The site on this GAF domain-containing protein from Bacillota poses a problem of mixed chemistry. Its helices expose aromatic and aliphatic side chains right beside lysines and carboxylates, so a binder has to cover greasy surface while accommodating charges of both signs.

Target sequence: MNTLIYKQCKSLIDLEIPSISSISNLIALVYHELPHLNWVGLYLVQQDKATCTLGPFQGKVACTTIPVGKGVVGTCAQQQKMIVVDDVHSFAGHIACDSTSQSEIVVPIYNGNTLFAILDVDSDIKNRFRIEEISFFQFFADQISSLVSKENQSIYLKTEVVNP

Starting design, a 65-residue minibinder: QFTIEEYLEELERLLAMFIELAEEDDDEEFFEEQFRDILEIAYDELEDDEDFTIYFEIFARRFNQ

Predicted complex (target, then binder):
Amino acid sequence: MNTLIYKQCKSLIDLEIPSISSISNLIALVYHELPHLNWVGLYLVQQDKATCTLGPFQGKVACTTIPVGKGVVGTCAQQQKMIVVDDVHSFAGHIACDSTSQSEIVVPIYNGNTLFAILDVDSDIKNRFRIEEISFFQFFADQISSLVSKENQSIYLKTEVVNP
Amino acid sequence: QFTIEEYLEELERLLAMFIELAEEDDDEEFFEEQFRDILEIAYDELEDDEDFTIYFEIFARRFNQ
Repeated sequence: MNTLIYKQCKSLIDLEIPSISSISNLIALVYHELPHLNWVGLYLVQQDKATCTLGPFQGKVACTTIPVGKGVVGTCAQQQKMIVVDDVHSFAGHIACDSTSQSEIVVPIYNGNTLFAILDVDSDIKNRFRIEEISFFQFFADQISSLVSKENQSIYLKTEVVNP
Repeated sequence: QFTIEEYLEELERLLAMFIELAEEDDDEEFFEEQFRDILEIAYDELEDDEDFTIYFEIFARRFNQ
């Protein structure tokens, strides 16, 4: 991981436009610039803290909802720690939204002290995410955190149904 | 999942990179915060290692020099 991708990410931070636009560009940048990624996106943690829903992404069609505590994404949301999976077939309870995925990294993203989303990055080769990727994807998650901390979050959350 | 040597090499590489980026962008506080987040990941993974605990304190101070 060289300095250029870090500079490119920082250059896409724009507090004068809606955060969804900058986040979408950040995801597209990483998806296209880093080799062997088949999916890059966010799962948005809902107010009930029980579900994560599909947010902005690049890649093939994916699961729209993942329960907290299920799969790599849901386990990250529950534990609130980065998880690096060298081989998804060795992860107990893996949810295979795309059967071509072989390895995965997930990173929690915060708005202040509140869990906002899970960054989810998949690769079609095993062992894709090494120590330089840990550094970079933590930095990447922090860029997204900086964007959402300065904005109203209502566009990312499902409105609860009040009285059926 | 990674050795202490792998973390130490990565942290040195990242520190040098972030110091340069902070100088170019005149944004030392931003890059210091980002480096500390990554340092905390390494600490959480290696906190039972006495040698790493010493290095953690050294790394935590270097943006202040």

The binder's helix 1 runs from the target's Ile131 and Glu132 past Tyr6 to Lys7 and Lys10, while helix 2 lies along the target's Gln138, Phe139 and Asp142. All structures and binding effects here come from computation, not experiment. Mutations are always in the binder, and each variant is made from the running best and compared with it.

## Variant 1

Glu6Ile/Glu10Pro sends computed binding sharply down. The binder's Glu6 only grazes the target's Ile131, but Glu10 rests against Ile131 and Glu132 and hydrogen-bonds to Ser135. The variant cannot be placed reliably. Proline would remove that hydrogen bond and strain helix 1, plausibly outweighing any relief from taking a carboxylate away from Glu132. The starting design remains the running best.

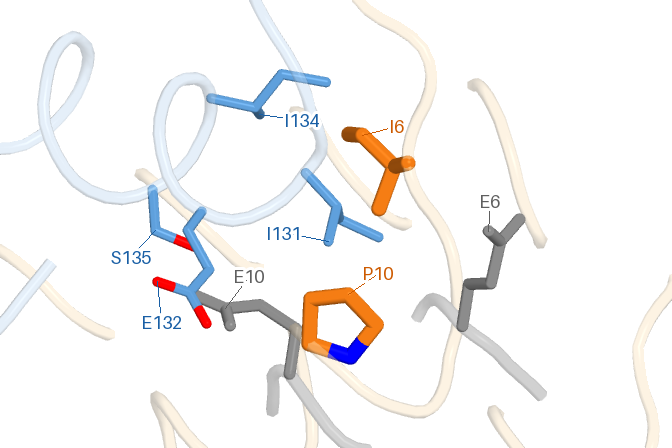
Glu6Ile/Glu10Pro laid onto the earlier pose near target Ile131, Glu132 and Ser135, with old side chains gray, new ones orange and target residues blue. These views use one predicted model apiece and draw its polar contacts as dashes; some don't hold up in repeat predictions, and the text doesn't count them.

## Variant 2

Leu11Val/Phe18Ile/Glu33Lys ranks far worse and is dropped. Of these binder residues, only Phe18 steadily touches the target, lying against the rings of Tyr6 and Phe139. Isoleucine is shorter and β-branched, and may not span the two. With no trustworthy pose, however, that cannot be separated from effects on the binder's own fold.

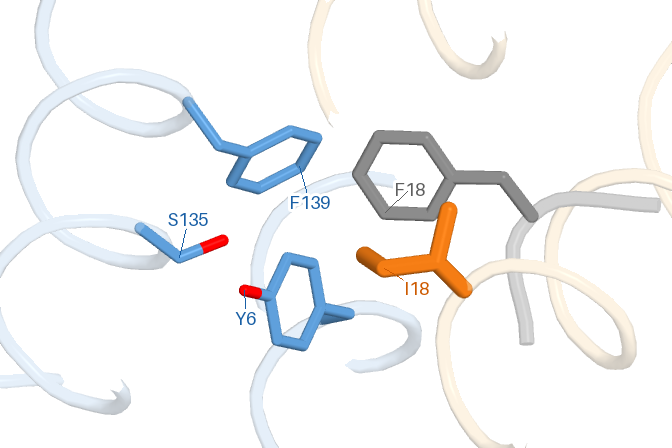
Phe18Ile with target Tyr6, Ser135 and Phe139.

## Variant 3

Phe2Gln/Asp25Glu/Glu33Lys is predicted to be strongly deleterious. In the binder's N-terminal loop, Phe2 covers the target's Arg130, Ile131 and Ile134; glutamine hydrogen-bonds to Arg130 but leaves both isoleucines. At the far end of helix 1, Asp25 sits against the target's Lys10, whereas glutamate only brushes Lys7 and Lys10. Lys33 makes no steady contact. The pose shifts, perhaps because both ends have loosened, and nothing is kept.

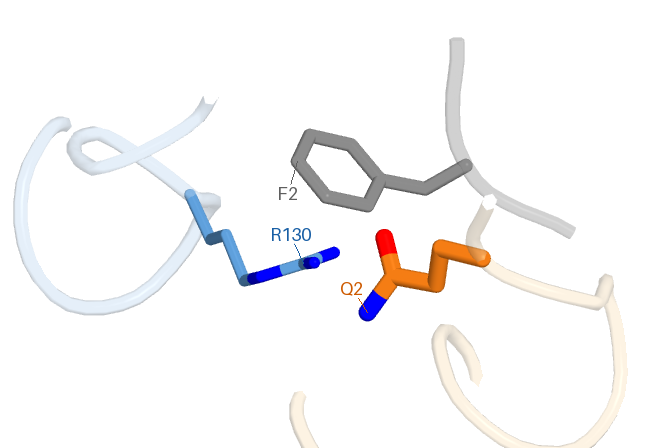
Phe2Gln beside target Arg130, with the old binder laid onto the new pose.

## Variant 4

With Glu33Lys/Glu45Met, computed binding goes up. Neither helix 2 glutamate has a lasting target contact, and Lys33 has none either, but Met45 reaches the target's Met82. A flexible, nonpolar side chain suits that neighbor and may extend the interface, although the binder's Phe31 loses touch with the target's Phe139. The lysine might also help by reducing the binder's considerable negative charge. Both mutations enter the running best.

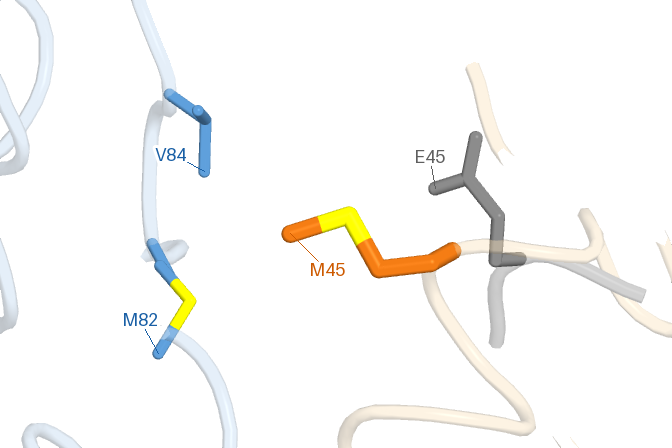
Glu45Met with target Met82 and Val84.

## Variant 5

Phe18Ile/Tyr43Phe ranks much worse. The binder's Ile18 retains the target's Tyr6 but loses Phe139, while position 43 stays out of the interface with either ring. The binder shifts, and its Phe2 comes away from the target's Ile131 and Ile134. I suspect the shortened side chain at 18, though it is not tested alone. The running best stands.

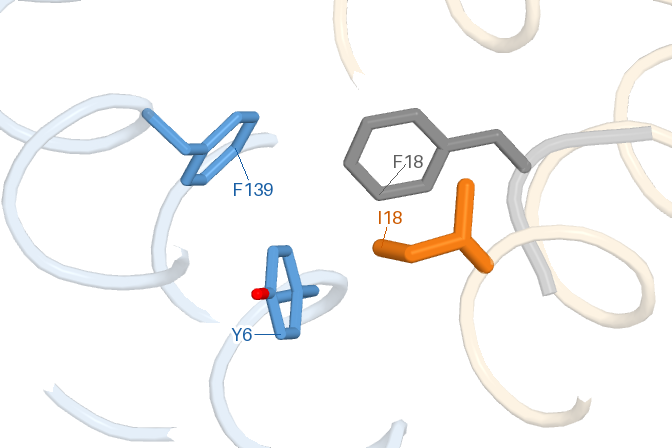
Phe18Ile with target Tyr6 and Phe139.

## Variant 6

Computed binding falls steeply with Phe18Ile/Asp37Asn/Phe56Leu. The binder's Asp37 lies uncomfortably near the target's Asp142, and asparagine replaces that like-charge pairing with a hydrogen bond while also touching Gln138. Locally this looks favorable, but Ile18 again misses the target's Phe139 and the pose moves. Leu56, in helix 3, has no steady target contact. Any benefit from Asn37 is hidden, and all three are discarded.

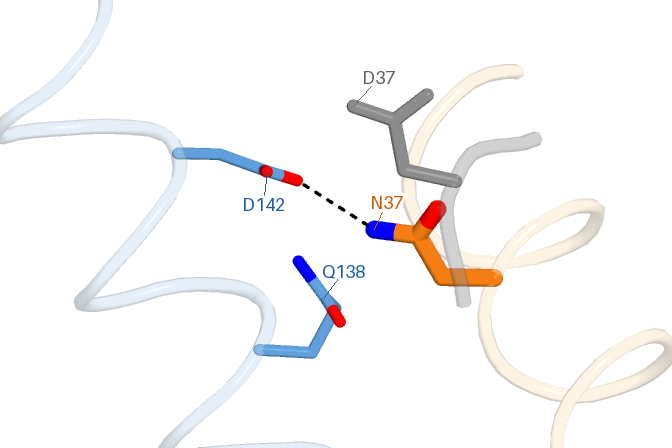
Asp37Asn with target Gln138 and Asp142.

## Variant 7

Asp26Gly/Gln34Asn/Asp48Asn is predicted to be beneficial. In helix 2, the shorter Asn34 preserves the glutamine's contact with the target's Phe139 and its hydrogen bond to Gln143, giving up only Asp142. Loop positions 26 and 48 remain clear of the target, but the binder's Asp27 now settles against the target's Lys10. Glycine may ease the turn next to it, and removing two carboxylates may reduce repulsion within the binder. The contacts do not single out a cause. This becomes the running best.

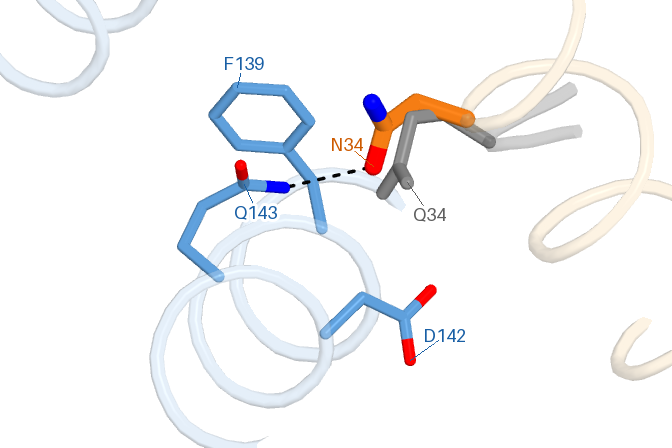
Gln34Asn with target Phe139, Asp142 and Gln143.

## Variant 8

Phe18Ile/Asp25Glu ranks far below the running best and is set aside. It alters both the binder's ring between the target's Tyr6 and Phe139 and an aspartate that now forms a salt bridge with Lys10. No dependable pose emerges. Both substitutions preserve general character, hydrophobic or acidic, which suggests that shape and reach matter at one or both positions.

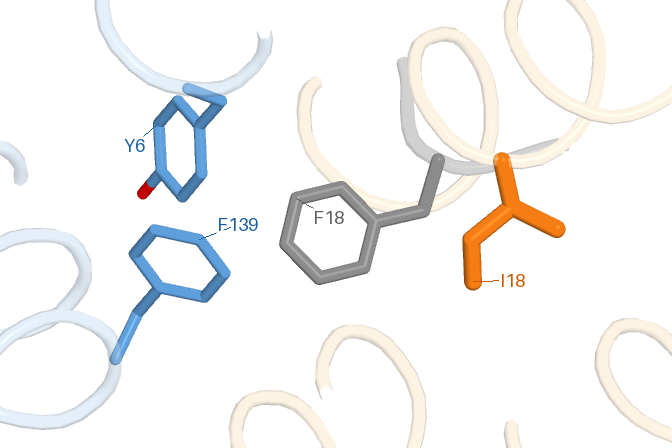
Phe18Ile with target Tyr6 and Phe139.

## Variant 9

For Tyr7Asn/Asp27Tyr, computed binding drops a long way. The binder's Tyr7 covers the target's Ile131, a job for which asparagine is probably too small and polar. The binder's Asp27 pairs with the target's Lys10, and tyrosine cannot supply that charge. The variant's placement is too uncertain to say which loss matters more, and neither mutation is retained.

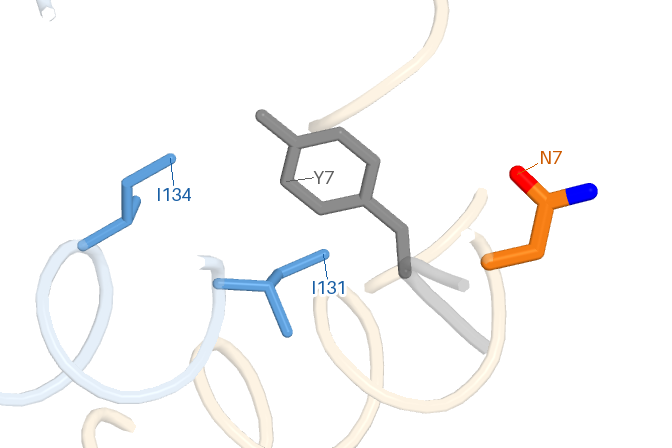
Tyr7Asn laid onto the earlier pose near target Ile131 and Ile134.

## Variant 10

Glu6Gln/Leu21Val is predicted to be highly deleterious. Gln6 skims the target's Ile131 just as the glutamate does. The visible change is at binder position 21, where leucine rests on the target's Thr3 and Lys7 and valine hardly reaches them. Helix 2 loosens too, with the binder's Ile38 leaving the target's Ser135 and Gln138. Leucine's extra length may help seat the whole binder, and the running best is unchanged.

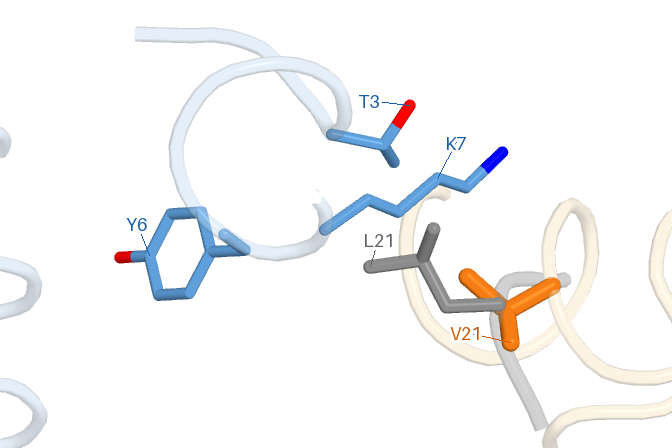
Leu21Val with target Thr3, Tyr6 and Lys7.

## Variant 11

Phe2Gln/Phe18Ile/Glu47Lys also ranks far worse and is not kept. Gln2 has only a glancing contact with the target's Arg130 and none with the isoleucines, Ile18 holds Tyr6 without Phe139, and Lys47 stays off the target. In the shifted pose, the binder's Glu10 trades its hydrogen bond to Ser135 for a salt bridge with Arg130. That new ion pair apparently cannot make up for the lost aromatic packing.

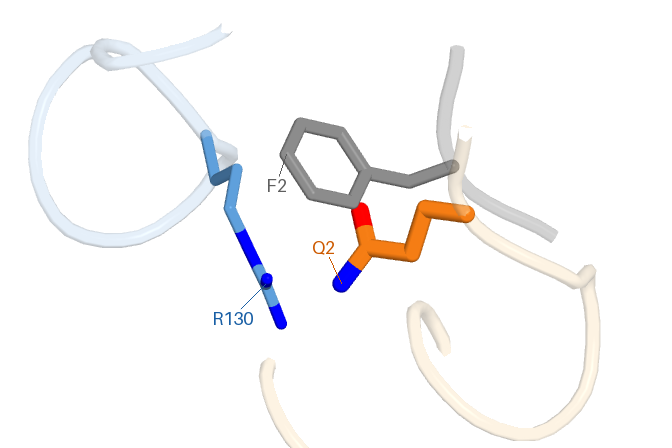
Phe2Gln beside target Arg130, with the old binder laid onto the new pose.

## Variant 12

Met17Thr/Asp25Tyr brings a large fall in computed binding. The binder's Met17 stretches across the target's Asn2, Thr3 and Tyr6, which a short, branched threonine is unlikely to manage. Tyrosine at 25 removes a charged partner for the target's Lys10. Either could account for the failure to find a convincing pose, and both are dropped.

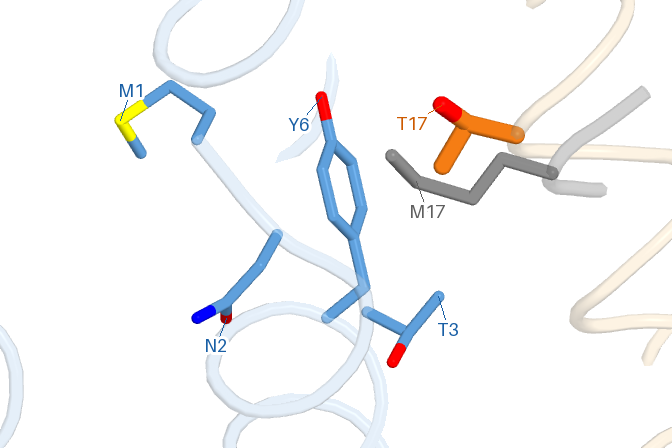
Met17Thr laid onto the earlier pose near target Met1, Asn2, Thr3 and Tyr6.

## Variant 13

Gln1Asn/Glu24Asp ranks much worse, although each side chain loses just one methylene. The binder's Asp24 keeps the salt bridge to the target's Lys7. Asn1, however, loses both the glutamine's contact with the target's Val84 and its hydrogen bond to Asp86. That points toward reach at position 1, though the contacts only partly explain so large an effect. The running best stays.

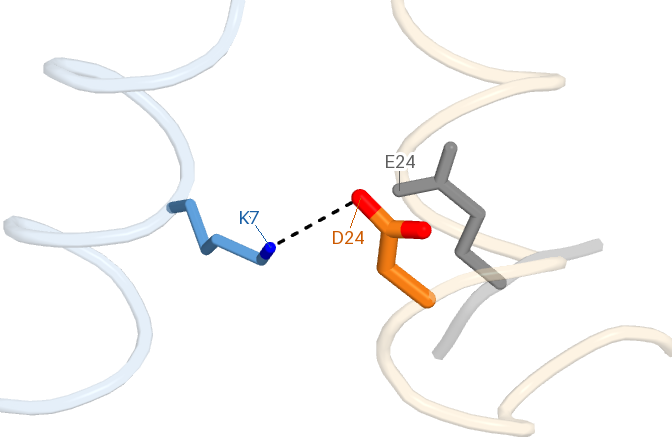
Glu24Asp with target Lys7.

## Variant 14

Glu6Leu/Tyr7Asn/Arg13Phe is predicted to be severely deleterious. The binder's Arg13 forms a salt bridge with the target's Glu132 and hydrogen-bonds to the backbone of Met1, and phenylalanine can do neither. Asn7 also takes the ring off the target's Ile131, and leucine at the peripheral position 6 seems not to compensate. No reliable pose is obtained, and the variant is discarded.

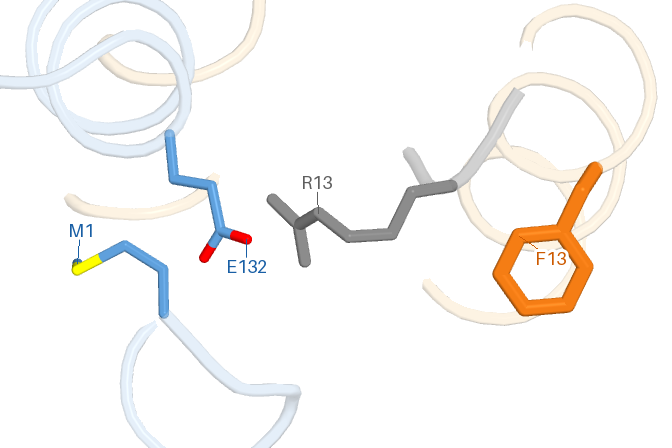
Arg13Phe laid onto the earlier pose near target Met1 and Glu132.

## Variant 15

With Arg13Leu/Asp25Asn, computed binding goes far down, so neither is adopted. The binder loses the charges that pair with the target's Glu132 and Lys10, and its position becomes uncertain. Leucine could still offer nonpolar contact, and asparagine has nearly the shape of aspartate, so the result suggests that charge itself matters in at least one of these pairs.

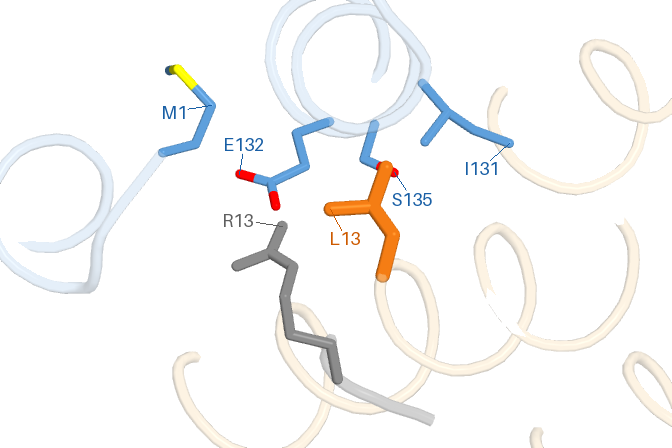
Arg13Leu laid onto the earlier pose near target Met1, Ile131, Glu132 and Ser135.

## Variant 16

Leu14Tyr/Phe18Met ranks far worse and is not carried forward. The binder's Leu14 sits against the target's small Ser135, where a tyrosine may crowd the interface. One helical turn along, methionine lacks the flat face that Phe18 presents to the target's Tyr6 and Phe139. Without a credible pose, both explanations remain conjecture.

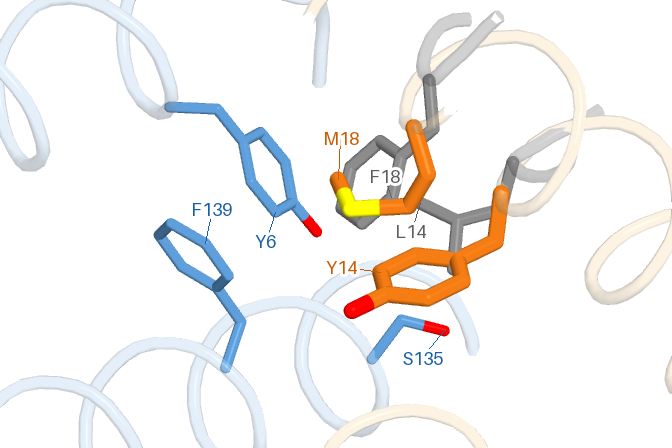
Leu14Tyr/Phe18Met with target Tyr6, Ser135 and Phe139.

## What the predictions favor

The best design overall is variant 7, which carries Asp26Gly/Glu33Lys/Gln34Asn/Glu45Met/Asp48Asn. It ranks far better than the start, and its interface is predicted with confidence. Met45 no longer shows a steady contact with the target's Met82, so that interaction should not be overinterpreted.

Final design: QFTIEEYLEELERLLAMFIELAEEDGDEEFFEKNFRDILEIAYDMLENDEDFTIYFEIFARRFNQ

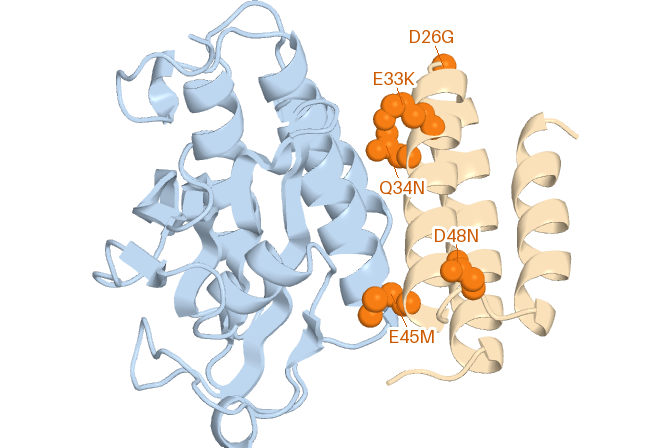
The final complex, target pale blue and binder pale orange, with side chains that differ from the start as orange spheres.

Because mutations come in groups, the preferences at single positions are inferences. The predictions favor aromatic side chains at binder positions 2 and 7, over the target's Ile131 patch, and a phenylalanine at 18 spanning the target's Tyr6 and Phe139. Around that ring they favor the binder's Leu14, Met17 and Leu21. Phe30, Ile38 and Ile41 add nonpolar contact from helix 2, though none is varied here.

The favored polar groups combine the right chemistry with the right reach: the binder's Gln1 for the target's Asp86, Glu10 for Ser135, Arg13 for Glu132, an amide at 34 for Gln143, and carboxylates at 24, 25 and 27 for Lys7 and Lys10.

The predictions argue against proline in helix 1, shorter or β-branched replacements for its contacting hydrophobes, extra bulk at 14, and removal of paired charges. Both computed gains leave helix 1 intact, changing helix 2 or the loops and removing acidic residues that have no steady partner on the target.